# Editing an antibody Fv against a phospholipase A2

The target is phospholipase A2 from Desmophyllum pertusum, possibly just one domain of it: MFLTRSTKRGLTEFGIMVLCTTKRNPFDYNLYGCYCGFGGKGEPVDEIDRCCEIHDGCYHQVHASESPVCPSSSSVYLKPYFIEGCNGCASKNDACQLAICECDSAAAKCFAKHEYNENFRNYPQSKCE

The starting Fv, numbered sequentially along each chain: VH: QVQLVQSGAEVKKPGSSVKVSCKASGGSLSNFEISWVRQAPGQGLEWMGSIIPIFGITNYAQKFQGRVTITADESTSTAYMELSSLRSEDTAVYYCARGVFFILDHWGQGTLVTVSS VL: DIQMTQSPSSVSASVGDRVTITCRASQGIRRAVNWYQQKPGKAPKLLIYAADDLYSGVPSRFSGSGSGTDFTLTISSLQPEDFATYYCQQFGNGATFGQGTKVEIK

The predicted pose of the binder on its target:
């Protein structure tokens, strides 16, 4: 089963976790609400969107904190890491990989706890304040 | 490093179909997004669609919905794009590109498809 | 669908010039924009992803900026190998390329 193998796939690994955990197409989370996708601002529109706000903050801590675990933003988005199971992180990840993987794992689990609202797909970004 | 090698140039008649292949060497396609992008002579780039083989997910540009079929064969590490009901406007170079979430960082060499009577 | 309008369609510049190319999205897409370079007869190459992240191996004279609807690619000091066509590409919903901007020698 491909989802049980450790693989090196950057944003693809996050997509694998989301699909496995939620059974939803991971691209459905791009431009959802005010925070899901690249960037974001304003008040989250629902709990899914709040998962994305937290995920954005998690990534920021990994590469832009006082003592960053990852050397650059490209290492956050394109650096592959090793998944274990649906949404776990393999022990053979280095410190940067593990930090990214934990951000992604938490987001995938967060998505699965809440109902996806089609009204917030491709949400007008002008409403995000 | 993964290299993407595409099938050779083709000359087709209007109303027919073409199937272009894109083979990964030095790696696998199954965990990557494979996009197809075309470019008519003297024109810009036009995204046609993509597949993520491990997910079994395809995405098609609205313009090509119903005419394009994108598939992958994981056993041969090869992606395919088939375009049906060809017209002269479909004359273009067809590229495959590997990426993650539409960030296309590796491209094939391109395949010229000429549609003429 | 999200449309990308690139400007200018061409620019004539000398080696050492600062070149600025813009893209406008038809709706807000945050940072979901990539930039590519293409030379005649060659496949495109990725330069910038997610609006402002420099792809590995791309010279630092290339930079990207913008968020929302307005995006900019800047070449701080044009080099002979930079004469090419440049494309923006959105990935907020599917993918759409801008029309391209040809950078030519003056």
């Amino acid at each position: 089963m491909f989802l049980t193998r450790s693989t090196k796939r950057g944003l693809t690994e996050f997509g694998i976790m989301v699909l496995c955990t939620t059974k939803r197409n991971p691209f459905d989370y791009n431009l959802y609400g005010c925070y899901c996708g690249f960037g974001g601002k304003g008040e989250p529109v629902d709990e899914i969107d709040r998962c994305c706000e937290i995920h954005d903050g998690c990534y920021h801590q990994v590469h832009a904190s006082e003592s960053p675990v990852c050397p650059s933003s490209s290492s956050v988005y394109l650096k592959p890491y090793f998944i274990e199971g649906c949404n776990g992180c393999a022990s053979k990840n280095d410190a940067c990989q593990l930090a990214i993987c934990e951000c992604d794992s938490a987001a995938a689990k967060c998505f699965a706890k809440h109902e996806y609202n089609e009204n917030f797909r491709n949400y007008p970004q002008s409403k995000c304040e | 490093q993964v290299q993407l090698v595409q099938s050779g140039a083709e000359v087709k008649k209007p109303g027919s179909s073409v199937k272009v292949s894109c083979k990964a060497s030095g790696g696998s396609l199954s965990n990557f997004e494979i996009s197809w992008v075309r470019q008519a002579p003297g024109q810009g780039l036009e995204w046609m669609g993509s597949i993520i083989p491990i997910f079994g997910i395809t995405n098609y540009a609205q313009k090509f919905q119903g005419r394009v079929t994108i598939t992958a064969d994981e056993s041969t590490s090869t992606a395919y794009m088939e375009l049906s009901s060809l017209r002269s406007e479909d004359t273009a170079v067809y590229y495959c590109a590997r990426g993650v979430f539409f960030i296309l960082d590796h491209w094939g060499q391109g395949t010229l498809v000429t549609v003429s009577s | 669908d999200i449309q990308m309008t690139q400007s200018p369609s061409s620019v004539s510049a000398s080696v050492g010039d600062r070149v600025t190319i813009t893209c406008r999205a038809s709706q807000g897409i945050r940072r979901a924009v990539n930039w590519y370079q293409q030379k005649p007869g060659k496949a495109p190459k990725l330069l910038i992803y997610a609006a402002d992240d420099l792809y590995s191996g791309v010279p630092s004279r290339f930079s990207g900026s913008g968020s929302g609807t307005d995006f900019t690619l800047t070449i701080s000091s044009l080099q002979p190998e930079d004469f090419a066509t440049y494309y923006c590409q959105q990935f907020g919903n599917g993918a759409t390329f801008g029309q391209g901007t040809k950078v030519e020698i003056k």

Every structure here is computed rather than measured, as is every verdict on whether an edit strengthens, weakens or preserves binding.

## Heavy-chain Ile52 to Leu and Phe101 to Pro, light-chain Asp53 to Asn

Against the starting design, this variant roughly ties on predicted affinity, so the start remains the incumbent. In CDR-H3, Pro101 keeps target Phe27 but trades Asn30 and Phe38 for Leu11 and Thr12. Heavy-chain Phe102 takes over the abandoned contacts, which may explain the tie. The other edits leave their contacts unchanged.

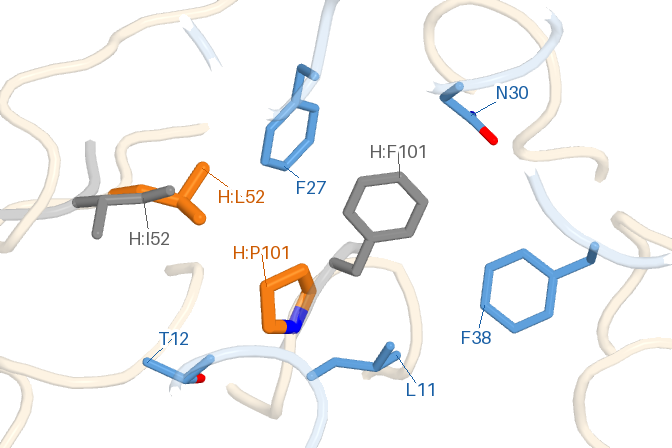
Heavy-chain Phe101 to Pro and Ile52 to Leu near target Leu11, Phe27 and Phe38, with old side chains gray, new ones orange and target residues blue. Only one of the repeated predictions is pictured each time, with dashes for its possible hydrogen bonds; some don't hold up in repeat predictions, and the text doesn't count them.

## Heavy-chain Ser28 to Thr, light-chain Arg31 to Asn

The predicted effect on binding is strongly unfavorable, and no reliable complex emerges. Heavy-chain Ser28 has no stable contact to lose, and light-chain Arg31 only grazes target Phe38, Gly39 and Tyr77, so the contacts don't explain the drop.

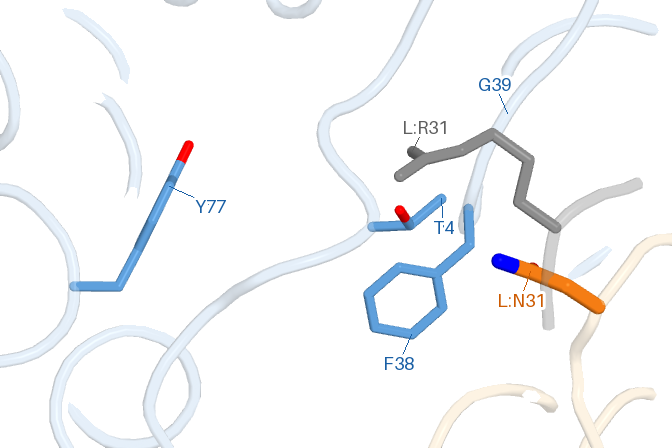
Light-chain Arg31 to Asn beside target Phe38, Gly39 and Tyr77.

## Heavy-chain Asn31 to Asp and Phe101 to Trp, light-chain Arg31 to Lys

This set seems to help predicted binding and becomes the incumbent. Heavy-chain Asp31 exchanges a backbone hydrogen bond to target Thr12 for a salt bridge with Lys8. Heavy-chain Trp101 lies against target Leu11, Pro26 and Phe27 and hydrogen-bonds to the Leu11 backbone, something a Phe ring cannot do. Light-chain Lys31 settles against target Phe38 with a backbone-to-backbone hydrogen bond. Any of the three could contribute.

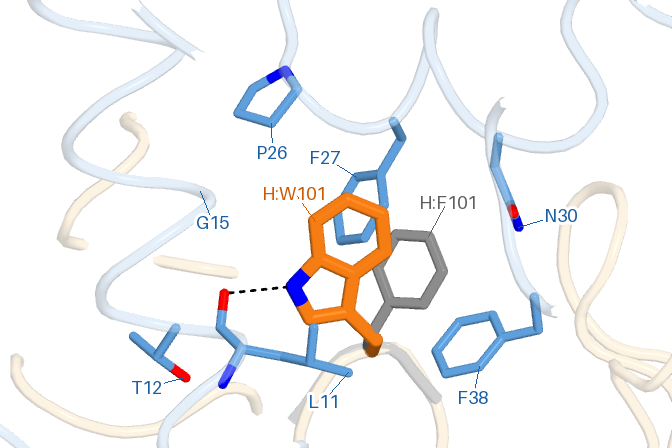
Heavy-chain Phe101 to Trp among target Leu11, Pro26, Phe27 and Phe38.

## Heavy-chain Phe55 to Met, light-chain Arg30 to Lys

Against the incumbent, this variant wins on predicted affinity, and both edits carry forward. In CDR-H2, flexible Met55 follows the target helix along Thr12, Gly15, Ile16 and Leu19, letting go of Pro26 and Phe27, which heavy-chain Ile57 picks up.

In CDR-L1, Lys30 makes fewer hydrogen bonds than Arg but keeps those to the backbone of target Gly33 and Cys36. This looks like the enzyme family's calcium-binding loop, whose carbonyls would suit a cation.

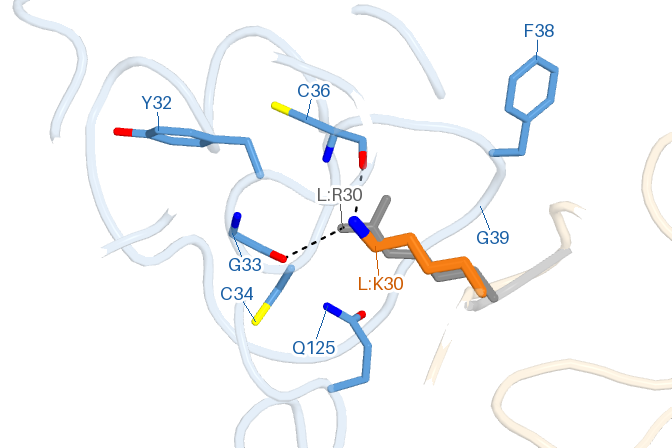
Light-chain Arg30 to Lys beside target Gly33, Cys36, Phe38 and Gln125.

## Heavy-chain Ser30 to Leu and Arg98 to Asp, light-chain Ile29 to Phe

The computed effect on binding is about null, so the incumbent stays. Heavy-chain Asp98 turns a like-charge encounter with target Arg9 into a salt bridge, heavy-chain Leu30 gains a backbone hydrogen bond to target Arg5, and light-chain Phe29 meets target Leu31. These look like gains, and the contacts don't say why they bring nothing.

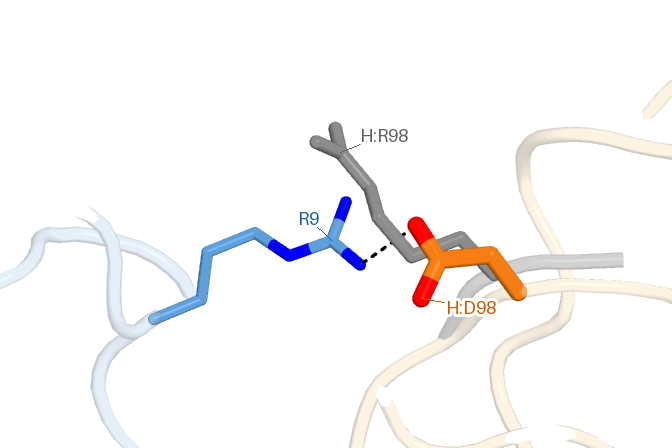
Heavy-chain Arg98 to Asp next to target Arg9.

## Heavy-chain Ile54 to Ser, light-chain Lys30 to Leu and Lys31 to Phe

This trio seems to hurt predicted binding badly, leaving no trustworthy pose. Leucine cannot reproduce the side-chain hydrogen bonds from light-chain Lys30 to target Gly33 and Cys36, a plausible culprit. But the variant also removes the light-chain Lys31 charge beside target Phe38 and the hydrophobic heavy-chain side chain touching target Ile16.

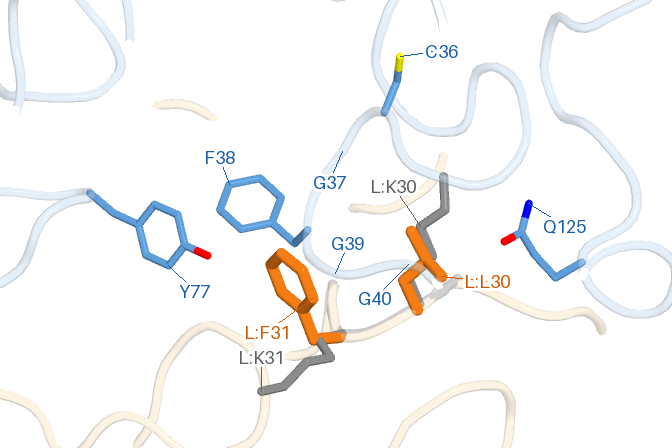
Light-chain Lys30 to Leu and Lys31 to Phe, overlaid on the incumbent's pose near target Cys36, Phe38 and Gly39.

## Heavy-chain Ile57 to Phe, Val100 to Met and Phe102 to Met

This variant loses heavily to the incumbent on predicted affinity. Heavy-chain Phe57 shifts toward target Leu19 and Asn25, and Met102 finds no lasting partner, so both positions release target Phe27. Heavy-chain Met100 keeps target Leu11 but drops Arg9 and Leu78. Uncovering the Phe27 ring may be part of the cost.

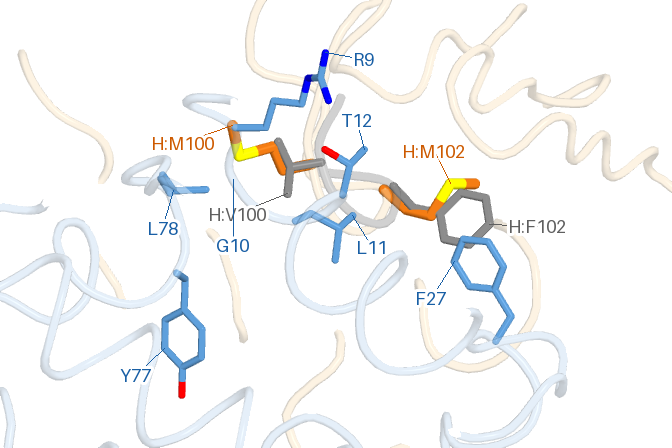
Heavy-chain Val100 to Met and Phe102 to Met near target Arg9, Leu11, Phe27 and Leu78.

## Heavy-chain Met55 to Leu and Trp101 to Phe

The modelled effect on binding is unfavorable. Branched heavy-chain Leu55 holds target Ile16 and Leu19 but misses Thr12 and Gly15. The smaller heavy-chain Phe101 retains target Leu11 and Phe27 while losing Pro26 and Phe38. Both remain hydrophobic, which suggests that reach and shape matter too.

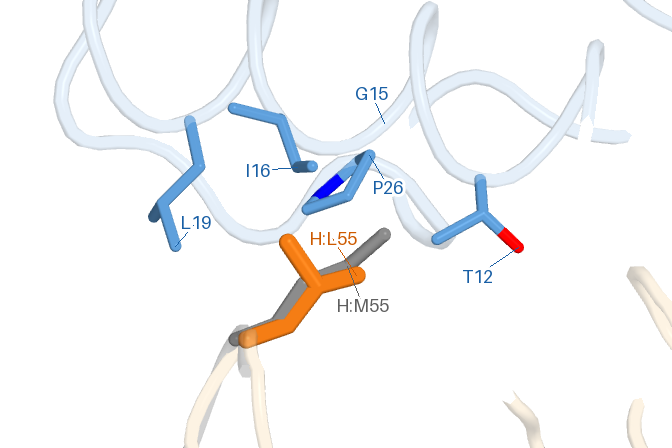
Heavy-chain Met55 to Leu along target Thr12, Gly15, Ile16 and Leu19.

## Heavy-chain Asp31 to Trp, light-chain Gly28 to Asn and Tyr49 to Leu

These edits seem to hurt predicted binding severely. In the incumbent, heavy-chain Asp31 hydrogen-bonds to target Thr7 and rests against Lys8, whereas Trp turns to Leu3 and Ile16. In the light-chain framework, Leu49 touches target Tyr77 and Leu78 but loses the hydrogen bond to Ser75. Light-chain Asn28 reaches target Gln125. The added packing may not repay the lost polar contacts.

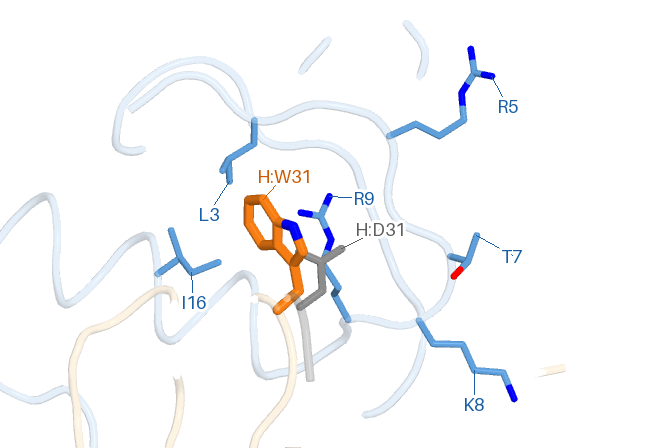
Heavy-chain Asp31 to Trp near target Leu3, Thr7, Lys8 and Ile16.

## Light-chain Gly28 to Gln, Tyr49 to Phe and Phe91 to Met

Against the incumbent, this variant loses on predicted affinity. Light-chain Met91 preserves the contacts with target Asn30 and Phe38, and light-chain Gln28 reaches target Gln125. Light-chain Phe49 sits against target Ser74, Tyr77 and Leu78 but has no hydroxyl for Ser75. That bond is missing with both Leu and Phe, hinting that it matters, although both variants also replace light-chain Gly28.

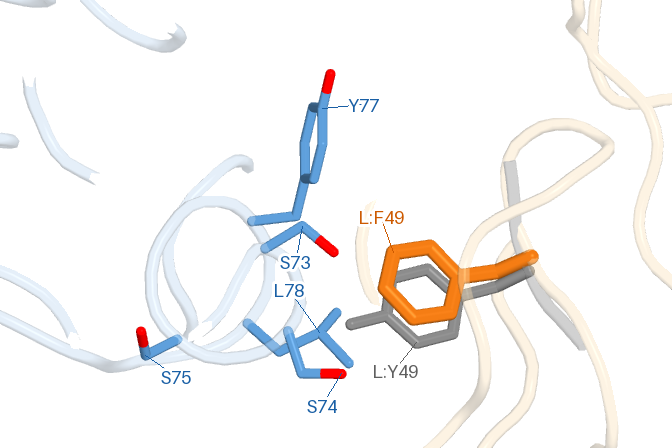
Light-chain Tyr49 to Phe beside target Ser74, Ser75, Tyr77 and Leu78.

## Heavy-chain Asp31 to Leu, Met55 to Thr and Asp105 to Ser

The predicted effect on binding is very unfavorable. Heavy-chain Leu31 lies along target Thr7, Lys8 and Arg9, trading the Thr7 hydrogen bond for a backbone one to Thr12. Short heavy-chain Thr55 keeps only target Leu19, and heavy-chain Ser105 gives up the salt bridge to target Arg9. Removing acids beside a basic stretch and uncovering the helix could both be costly.

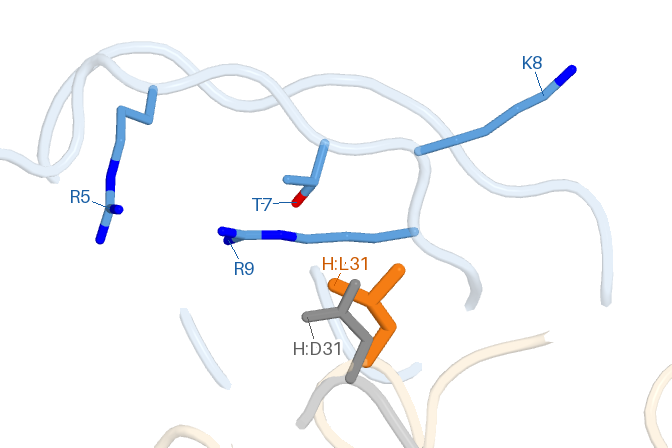
Heavy-chain Asp31 to Leu beside target Thr7, Lys8 and Arg9.

## Heavy-chain Ile54 to Val, light-chain Gly28 to Leu and Asp53 to Ser

This combination seems to hurt predicted binding sharply. Heavy-chain Val54 keeps target Ile16 and adds Arg5, light-chain Leu28 stays peripheral, and light-chain Ser53 loses only a glancing touch on target Tyr77. Light-chain Lys30 slips off target Cys34, but such small shifts hardly explain so large a loss.

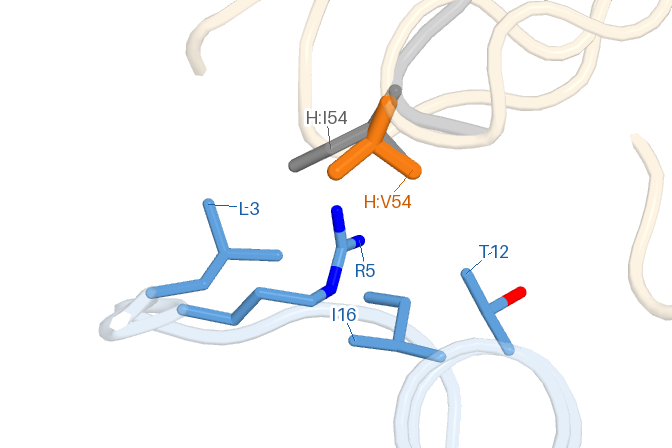
Heavy-chain Ile54 to Val near target Arg5 and Ile16.

## Heavy-chain Ile52 to Thr and Pro53 to Leu, light-chain Phe91 to Asn

This variant beats the incumbent on predicted affinity and replaces it. Heavy-chain Thr52 mostly withdraws from target Phe27, and heavy-chain position 53 still has no stable contact. In CDR-L3, Asn91 keeps the backbone hydrogen bond to target Asn30 but leaves Phe38, which heavy-chain Ile103 and light-chain Ala32 now touch. A smaller side chain may let these neighbors close in, though no edit is tested alone.

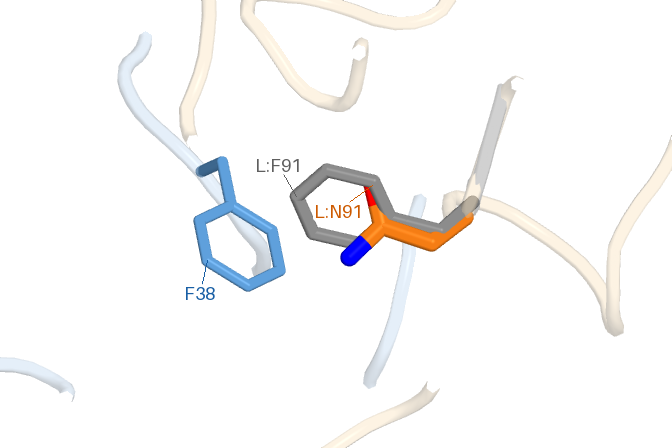
Light-chain Phe91 to Asn beside target Phe38.

## Heavy-chain Ile103 to Phe, light-chain Lys30 to Arg and Lys31 to Met

The computed effect on binding is strongly unfavorable. Heavy-chain Phe103 extends from target Phe38 to Leu11, Tyr77 and Leu78. Light-chain Arg30 adds hydrogen bonds to target Tyr32, Cys34 and Gln125, and light-chain Met31 keeps the Phe38 contacts but sheds a charge. Heavy-chain Trp101 loses target Asn30, and light-chain Ile29 loses target Leu31. Crowding is possible, but the contacts give no clear cause.

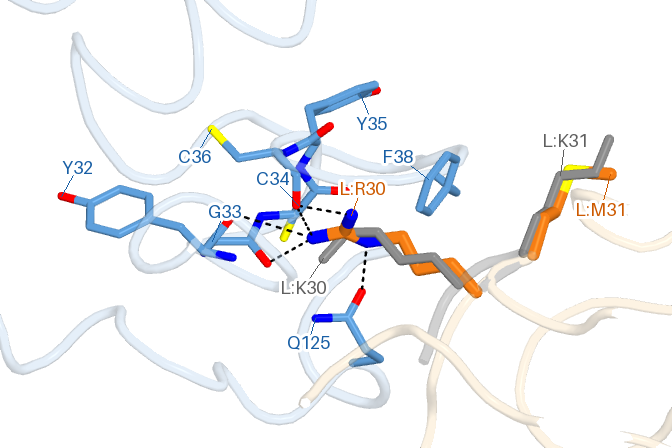
Light-chain Lys30 to Arg and Lys31 to Met near target Gly33, Cys36, Phe38 and Gln125.

## Heavy-chain Ile57 to His, Ile103 to Val and Asp105 to Glu

These edits seem to hurt predicted binding greatly. Heavy-chain Ile57 covers target Asn25, Pro26 and Phe27, while the more polar His only brushes Asn25. Heavy-chain Val103 falls short of target Phe38, and Glu105 loses a faint contact with target Arg9. Heavy-chain Met55 also slides from target Thr12, Gly15 and Ile16 toward Phe27. Lost hydrophobic packing is a likely explanation.

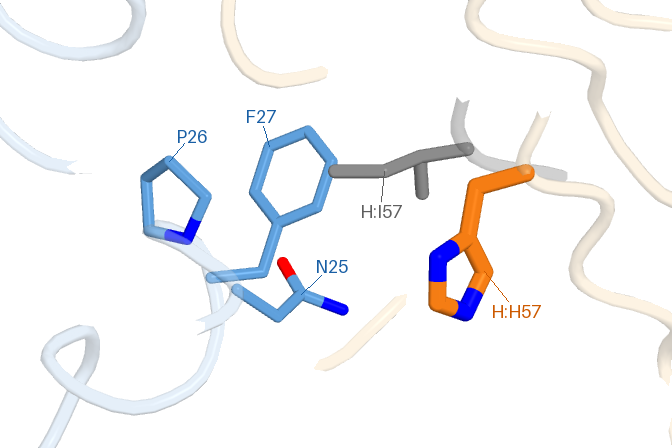
Heavy-chain Ile57 to His beside target Asn25, Pro26 and Phe27.

## Heavy-chain Val100 to Gly, light-chain Asp53 to Val

Against the incumbent, this variant loses by a wide margin on predicted affinity. Heavy-chain Val100 fits among target Arg9, Leu11 and Leu78, whereas Gly only skims Leu11 and Thr12, probably leaving a gap and a looser loop. Light-chain Val53 gains target Ser74, but light-chain Ala50 loses target Tyr77, so either edit may share the blame.

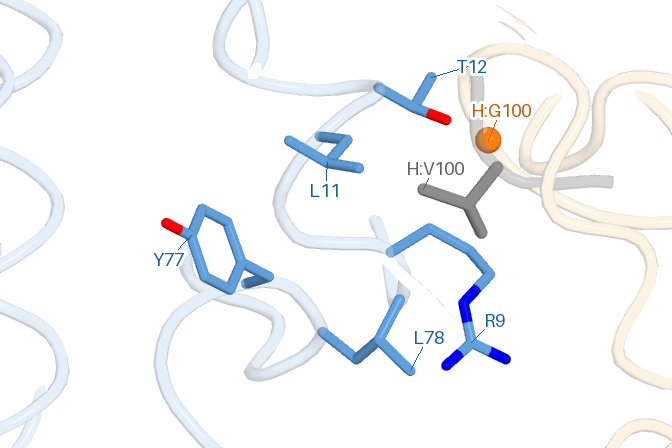
Heavy-chain Val100 to Gly among target Arg9, Leu11 and Leu78.

## Heavy-chain Gly27 to Arg, light-chain Gly92 to Ser

The predicted effect on binding is unfavorable. Heavy-chain Arg27 puts a positive charge near target Arg9, where repulsion is plausible. Light-chain Ser92 keeps the backbone hydrogen bond to target Asn30 and touches target Leu31, but light-chain Ile29 loses that same contact.

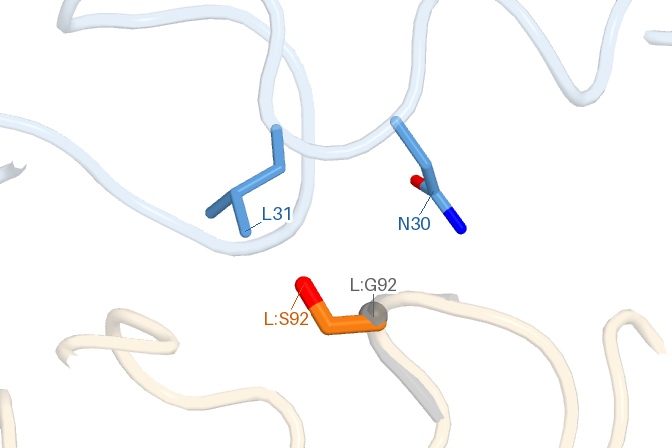
Light-chain Gly92 to Ser beside target Asn30 and Leu31.

## The best design and what the predictions favor

The best design carries heavy-chain Asp31, Thr52, Leu53, Met55 and Trp101 with light-chain Lys30, Lys31 and Asn91. It is predicted to bind far better than the start, through a confidently modelled interface.

Its sequence: VH: QVQLVQSGAEVKKPGSSVKVSCKASGGSLSDFEISWVRQAPGQGLEWMGSITLIMGITNYAQKFQGRVTITADESTSTAYMELSSLRSEDTAVYYCARGVWFILDHWGQGTLVTVSS VL: DIQMTQSPSSVSASVGDRVTITCRASQGIKKAVNWYQQKPGKAPKLLIYAADDLYSGVPSRFSGSGSGTDFTLTISSLQPEDFATYYCQQNGNGATFGQGTKVEIK

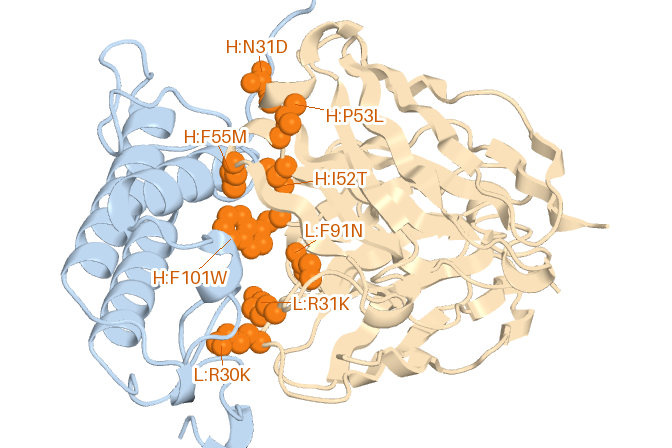
The whole final complex, with the target pale blue, the binder pale orange and side chains that differ from the start as orange spheres.

Because the edits come in groups, these preferences are inferences. On the heavy chain, the predictions favor hydrophobic side chains of particular shapes: a large Trp101 spanning target Leu11, Pro26, Phe27 and Phe38, a long, flexible Met55 along the helix from Thr12 to Leu19, and a compact Val100 between Leu11 and Leu78. Heavy-chain Ile57 and Phe102 cover target Phe27, and heavy-chain Ile103 meets target Phe38. Near the target's basic stretch, they favor an acidic heavy-chain Asp31, which ends up hydrogen-bonded to target Ser6 and against Lys8.

On the light chain, they favor a cationic Lys30 bonding to the backbone of target Gly33 and Cys36, Lys31 against target Phe38, and a hydroxyl-bearing Tyr49 for target Ser75. Light-chain Asn91 and Gly92 hold target Asn30 through backbone hydrogen bonds.

The predictions argue against neutralizing light-chain positions 30 and 31, making heavy-chain position 31 hydrophobic, uncovering target Phe27 or Phe38, and adding positive charge near target Arg9. Extra contacts alone are a poor guide, since several variants gain them with no rise in predicted affinity.